# Shaping a minibinder for a TusA family sulfurtransferase

The target was a TusA family sulfurtransferase from Actinomycetes.

Target sequence: MADVVIDCLGEFCPMPVIKLNKAVEKAAPGTTIEILSDDEGSKVDIPVWCRMRGQELVSQEARDGGWAFVVKVA

Starting binder: SSLLEDMAEFLELLIRNDASVRDLRQLIRSVARNFNAMRRRMSRRIARRLERILERVRREVDATESQARQKAAIRRARDEIEELINQ

Predicted complex (target, then binder):
Amino acid sequence: MADVVIDCLGEFCPMPVIKLNKAVEKAAPGTTIEILSDDEGSKVDIPVWCRMRGQELVSQEARDGGWAFVVKVA
Amino acid sequence: SSLLEDMAEFLELLIRNDASVRDLRQLIRSVARNFNAMRRRMSRRIARRLERILERVRREVDATESQARQKAAIRRARDEIEELINQ
């Protein structure tokens, strides 16, 4: 189970990335953050943001109504 | 925070981080593509101004292979959005 869950269902770019960024800034290294998104743009934006910010994208899984991305804070 | 504030914050992240030319294109295209879904969350006057800003930055970011020029275009867009916030 992820340590933090961010519900972005119904939200559009750039909101999932902004919320993920804020959560990562507050979290200790090693924290796992799950972000839920049904915006198709997130499938590109979240991995790109992780690469840009040096964070680990642990997994990306399809879920009912969208996707769940798990990020481990570096 | 308003949608305009969120967009300005997002553009600031792009300016401050060392993203590749390809990644900047991808992220800016994503924001511009999703604008129509956000349009009804703002006044028609603001929406028209924001649409114009996003179309311009997308063209400028797509048209160059220079990260510095991409960031300059993104910075201009962020400044214009901040002006909208203050009106």

Every structure and outcome here reflects a computer prediction, with nothing measured in a lab.

## The binder's helices and connecting loop

The first mutant, Gln26 to His with Arg41 to Ser, was predicted to bind about as strongly as the starting binder, which remained the working design. On the second helix, His26 only grazed the target's Val44, where glutamine had packed, and Ser41 gave up an already faint contact. Neither original side chain seemed essential.

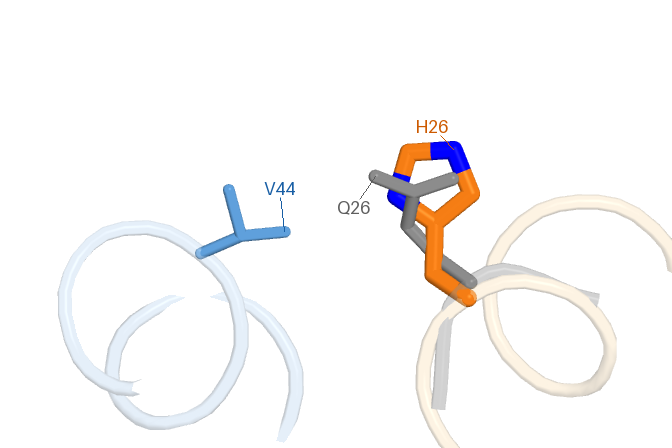
Gln26 to His near the target's Val44, with the old side chain gray, the new one orange and target residues blue. The close-ups each come from a single predicted structure, whose polar contacts are dashed; a bond that most other predictions lack is treated as absent in the text.

Asp6 to Asn with Leu14 to Tyr was computed to be unfavorable. These first-helix positions kept their target partners, Met15 and Ile18 for the former and Met52 for the latter. However, the binder's Met7 and Phe10 lost packing and its Glu9 lost a salt bridge to the target's Lys22, suggesting the helix had shifted.

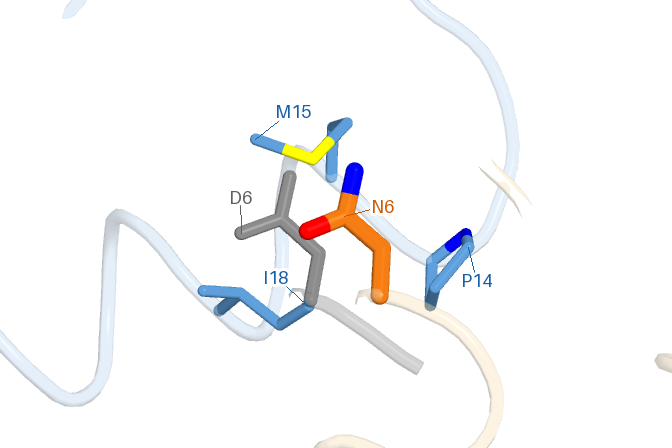
Asp6 to Asn beside the target's Pro14, Met15 and Ile18.

In simulations, Phe10 to Trp with Asn17 to Arg was predicted to bind about as favorably as the working design. Tryptophan kept the target's Pro14, Val17 and Ile18 and also reached its Trp49. In the loop, arginine replaced a hydrogen bond to the target's Arg53 with a like-charge encounter. Gain and loss may have cancelled.

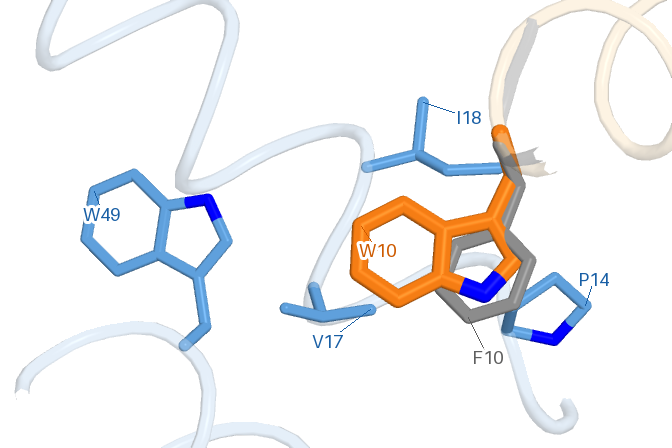
Phe10 to Trp among the target's Pro14, Val17, Ile18 and Trp49.

A mutant carrying Ala19 to Lys and Asp23 to Glu was predicted to bind far more weakly. The contacts did not explain this: Glu23 kept the salt bridge to the target's Arg51, while Lys19 stayed on the target's Met52 and added a hydrogen bond to that arginine's backbone.

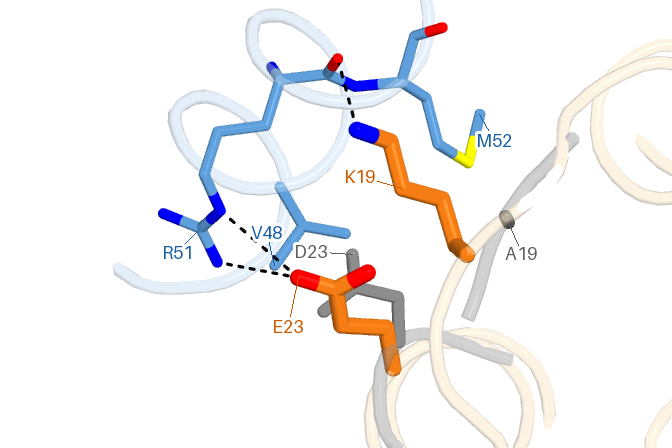
Asp23 to Glu and Ala19 to Lys by the target's Val48, Arg51 and Met52.

## Along the hydrophobic face

Gln26 to Asn with Val31 to Asp was strongly unfavorable in the model. The shorter Asn26 hardly reached the target's Val44. Asp31 still lay against the target's Cys13, but a charge in valine's place probably carried a cost for shedding water.

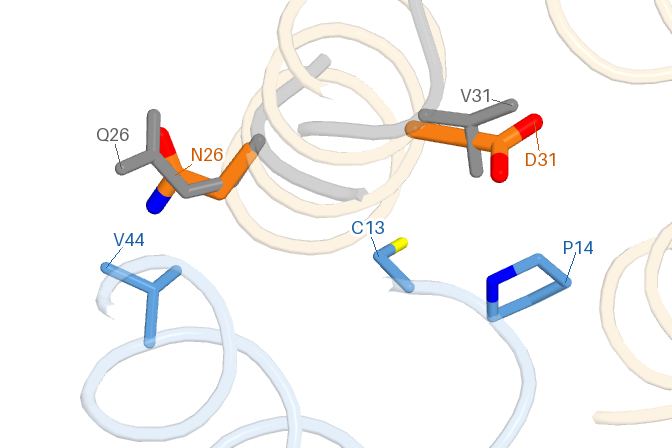
Val31 to Asp and Gln26 to Asn near the target's Cys13, Pro14 and Val44.

The simulated complex with Ala37 to Val and Arg41 to Val was about as favorable as the working design. Valine took over alanine's contact with the target's Phe12, and position 41 again lost its faint touch without apparent cost.

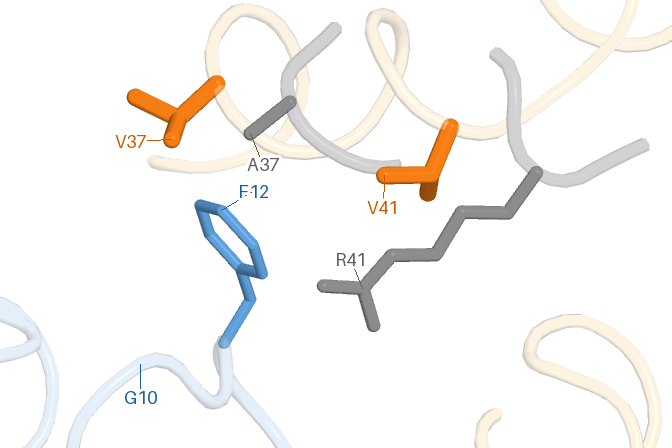
Ala37 to Val and Arg41 to Val near the target's Gly10 and Phe12.

Pairing Leu13 to Tyr with Ala37 to Val gave far weaker predicted binding. Tyr13 kept the target's Asn21 and added its Trp49, but the binder's Val31 came off the target's Cys13. Since Val37 had just been tolerated, the bulky tyrosine was the likelier cause.

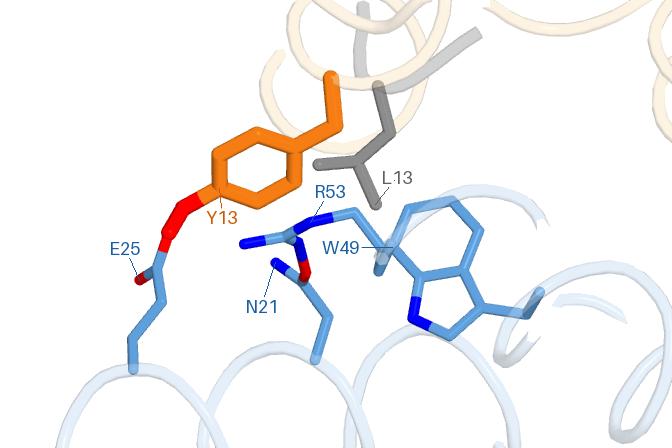
Leu13 to Tyr among the target's Asn21, Glu25, Trp49 and Arg53.

Asp6 to Val with Leu27 to Tyr came out unfavorable in the prediction. Tyr27 extended leucine's packing to the target's Trp49 and Met52 and hydrogen-bonded to the target backbone. Meanwhile, the binder's Leu14 lost that methionine and Val6 lost the target's Ile18. The new ring may have displaced useful packing.

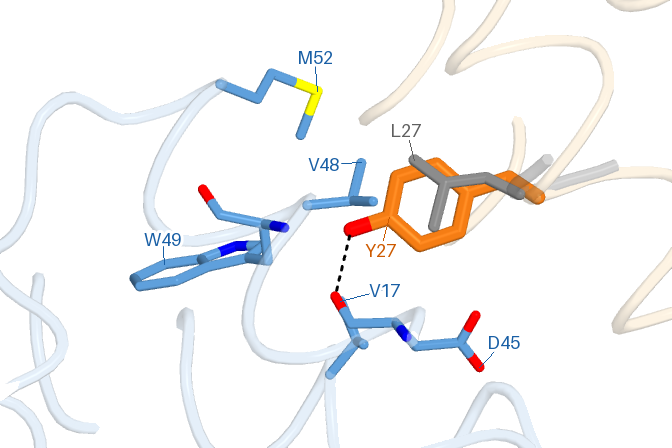
Leu27 to Tyr among the target's Val17, Asp45, Val48, Trp49 and Met52.

In simulations, Gln26 to Leu with Val31 to Leu was predicted to bind more favorably and became the working design. Position 26 moved from the target's Val44 to its Val48, a natural partner for leucine. Leu31 only brushed the target's Cys13 and Pro14, while the binder's Met38 and Arg41 settled against the target's Phe12. The second helix may have seated better overall.

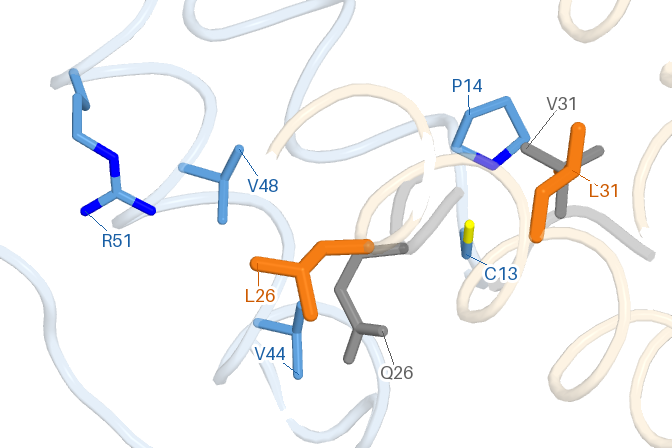
Gln26 to Leu and Val31 to Leu near the target's Cys13, Pro14, Val44, Val48 and Arg51.

With Met38 to Val and Arg41 to Phe, predicted binding was about unchanged, and neither was kept. Both still touched the target's Phe12, although the shorter valine lost its Cys13. An aromatic partner at 41 offered no evident advantage.

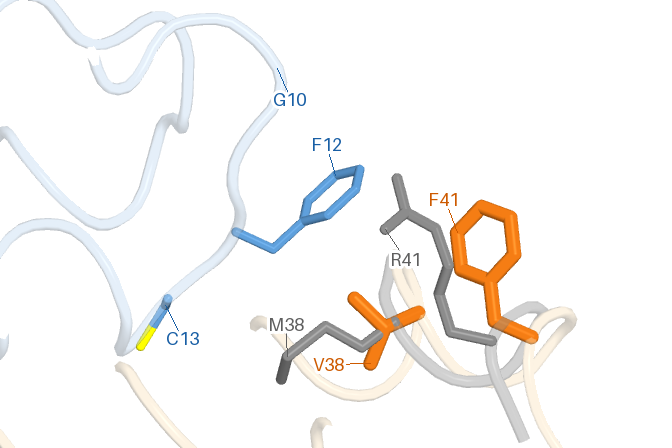
Met38 to Val and Arg41 to Phe by the target's Gly10, Phe12 and Cys13.

## Charged contacts and the patch around the target's Met52

Glu9 to Asp with Asp23 to Glu was modelled as unfavorable. Both preserved charge but changed reach. Asp9 lost the salt bridge to the target's Lys22, presumably by being too short. Glu23 kept its bridge to the target's Arg51, though packing rearranged along the binder's second helix.

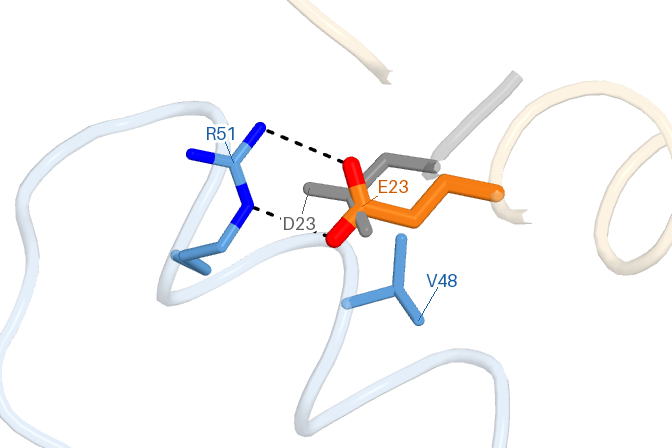
Asp23 to Glu beside the target's Val48 and Arg51.

The mutant with Ala19 to Leu and Asn34 to Asp was computed to bind far less favorably. Ala19 had rested on the target's Met52 and Asn34 on its Cys13, but the mutant could not be placed reliably. Crowding at the loop, or repulsion between Asp34 and the target's Asp39, were only possibilities.

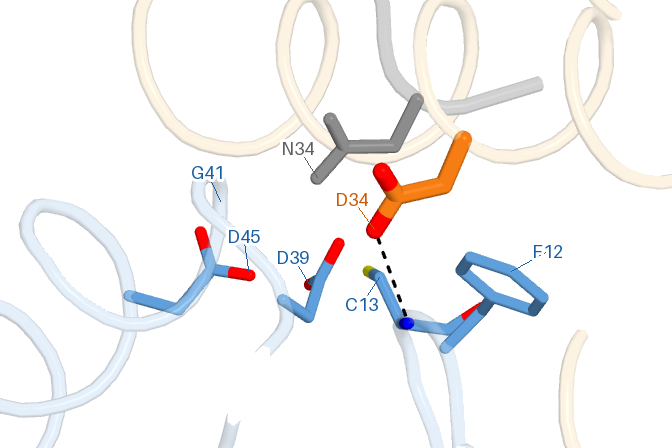
Asn34 to Asp near the target's Phe12, Cys13, Asp39, Gly41 and Asp45.

Leu14 to Ile with Arg41 to Gln was expected to bind about as strongly as the working design. Contacts with the target's Met52 and Phe12, respectively, faded to light touches, suggesting some slack at both positions.

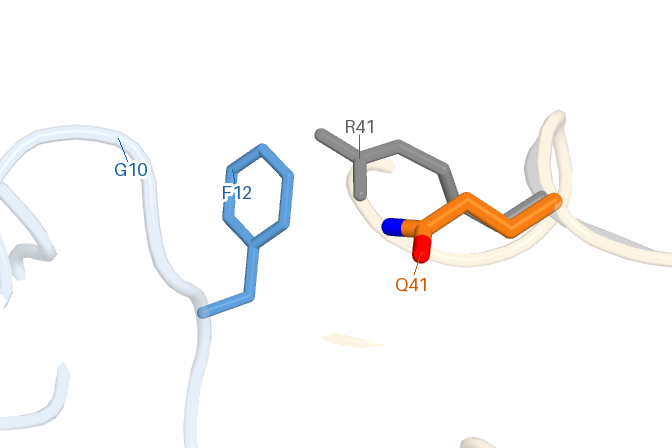
Arg41 to Gln near the target's Gly10 and Phe12.

Leu14 to Val with Asn17 to Arg was unfavorable in the model. Valine lost steady contact with the target's Met52, and arginine again traded the hydrogen bond to the target's Arg53 for like charges close together. This time there was no added tryptophan packing that might compensate.

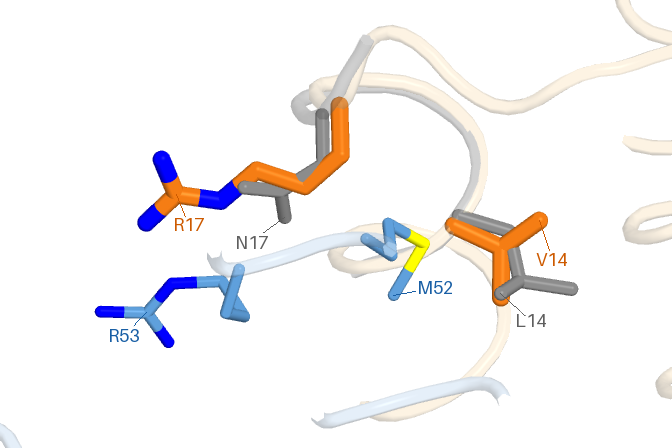
Asn17 to Arg and Leu14 to Val by the target's Met52 and Arg53.

In simulations, Asn17 to Lys with Arg41 to His was predicted to bind much less favorably. His41 stayed on the target's Phe12, whereas Lys17 lost both the packing on the target's Met52 and the hydrogen bond to its Arg53, and brought positive charge beside that arginine. Given the earlier tolerance at 41, lysine was the likelier cause.

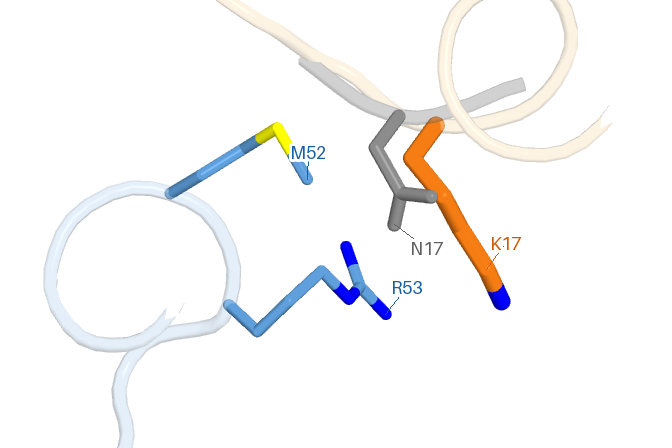
Asn17 to Lys beside the target's Met52 and Arg53.

## The first helix and the target's Phe12–Cys13 loop

The mutant combining Asp6 to Tyr and Asn34 to Ser was predicted to bind more strongly and became the working design. Tyr6 met the target's Met15 and Ile18 as aspartate had, but a ring plausibly suited these greasy side chains better. Ser34 stayed against the target's Cys13 and added a hydrogen bond to its backbone. The binder's Leu13 also gained the target's Met52. Either mutation, or both, could have helped.

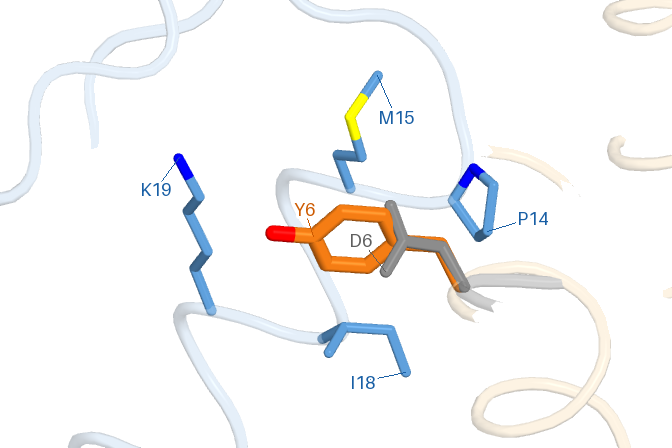
Asp6 to Tyr beside the target's Pro14, Met15, Ile18 and Lys19.

Tyr6 to Asp with Leu13 to Asp was computed to be unfavorable. Asp13 formed a salt bridge to the target's Arg53 and a hydrogen bond to its Trp49, but gave up leucine's packing on its Asn21 and Met52. Asp6 kept tyrosine's partners, while the binder's Phe10 lost the target's Ile18. The polar gains apparently could not repay the lost hydrophobic cover.

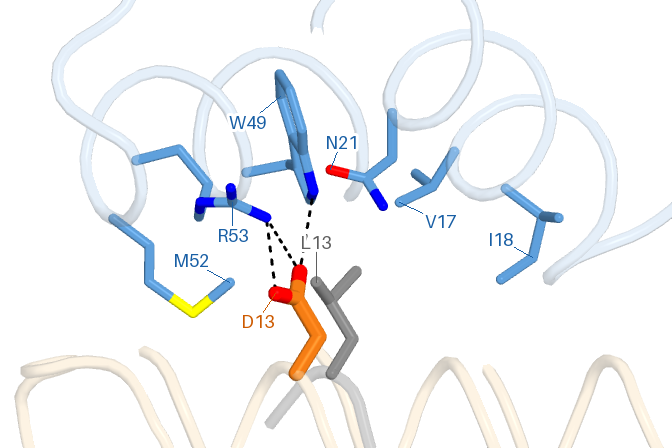
Leu13 to Asp among the target's Val17, Ile18, Asn21, Trp49, Met52 and Arg53.

The Tyr6 to Asn and Leu14 to Tyr mutant was modelled as binding far less favorably. Both positions kept their partners, yet the binder's Phe10 and Leu31 lost packing and its Asn17 lost the hydrogen bond to the target's Arg53. Asn6 and Tyr14 had cost less when the comparison design held Asp6, consistent with Tyr6 being useful.

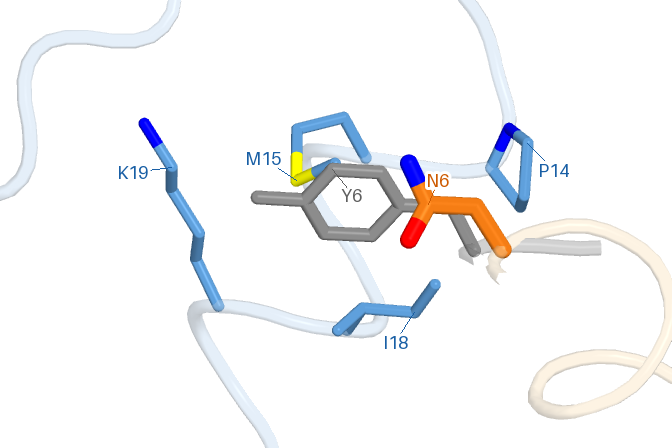
Tyr6 to Asn beside the target's Pro14, Met15, Ile18 and Lys19.

Ala37 to Lys with Met38 to His was predicted to bind more strongly and was kept. Lys37 made no lasting target contact where alanine had touched the target's Phe12, while His38 replaced methionine against that ring. Ring-to-ring packing might have helped, but the contacts left the gain unexplained.

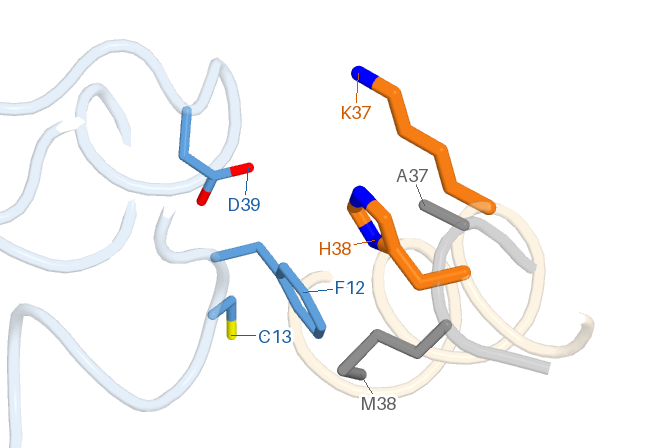
Met38 to His and Ala37 to Lys near the target's Phe12, Cys13 and Asp39.

## What the predictions favor

The best design carried Tyr6, Leu26, Leu31, Ser34, Lys37 and His38. It was predicted to bind far better than the starting binder, with a confidently modelled interface.

Final binder: SSLLEYMAEFLELLIRNDASVRDLRLLIRSLARSFNKHRRRMSRRIARRLERILERVRREVDATESQARQKAAIRRARDEIEELINQ

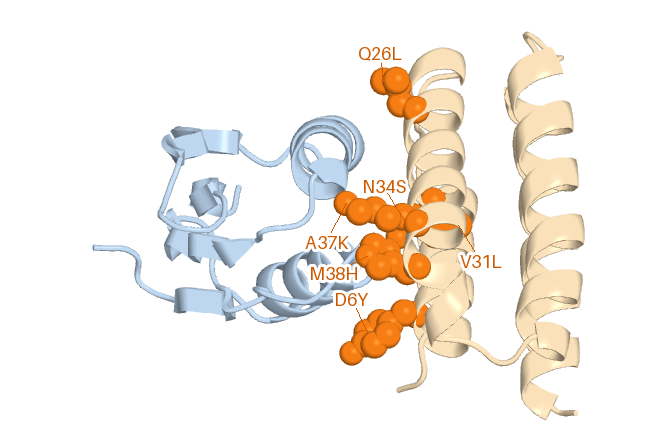
The final complex, with the target pale blue, the binder pale orange and side chains changed from the start as orange spheres.

The predictions favor hydrophobic cover for this target's Pro14, Met15, Val17 and Ile18, supplied by aromatic rings at binder positions 6 and 10. They favor leucine-sized side chains at binder positions 13, 14 and 27 around the target's Met52 and Val48, a small Ala19, and a nonpolar residue at 31 by the target's Cys13. The binder's His38 covers the target's Phe12, while position 41 accepts varied side chains.

The favored polar contacts pair binder Glu9 with target Lys22, Asp23 with Arg51, Asn17 with Arg53, Ser30 with Asp45, and Ser34 with the Cys13 backbone.

Because mutations came in pairs, individual effects remain inferences. Still, the predictions argue against tyrosine at binder positions 13, 14 and 27, aspartate at 13, 31 and 34, longer side chains at 19 and 23, a shorter acid at 9, and positive charge at 17. Extra contacts often accompanied weaker predicted binding, so a new one is worth judging by what it displaces.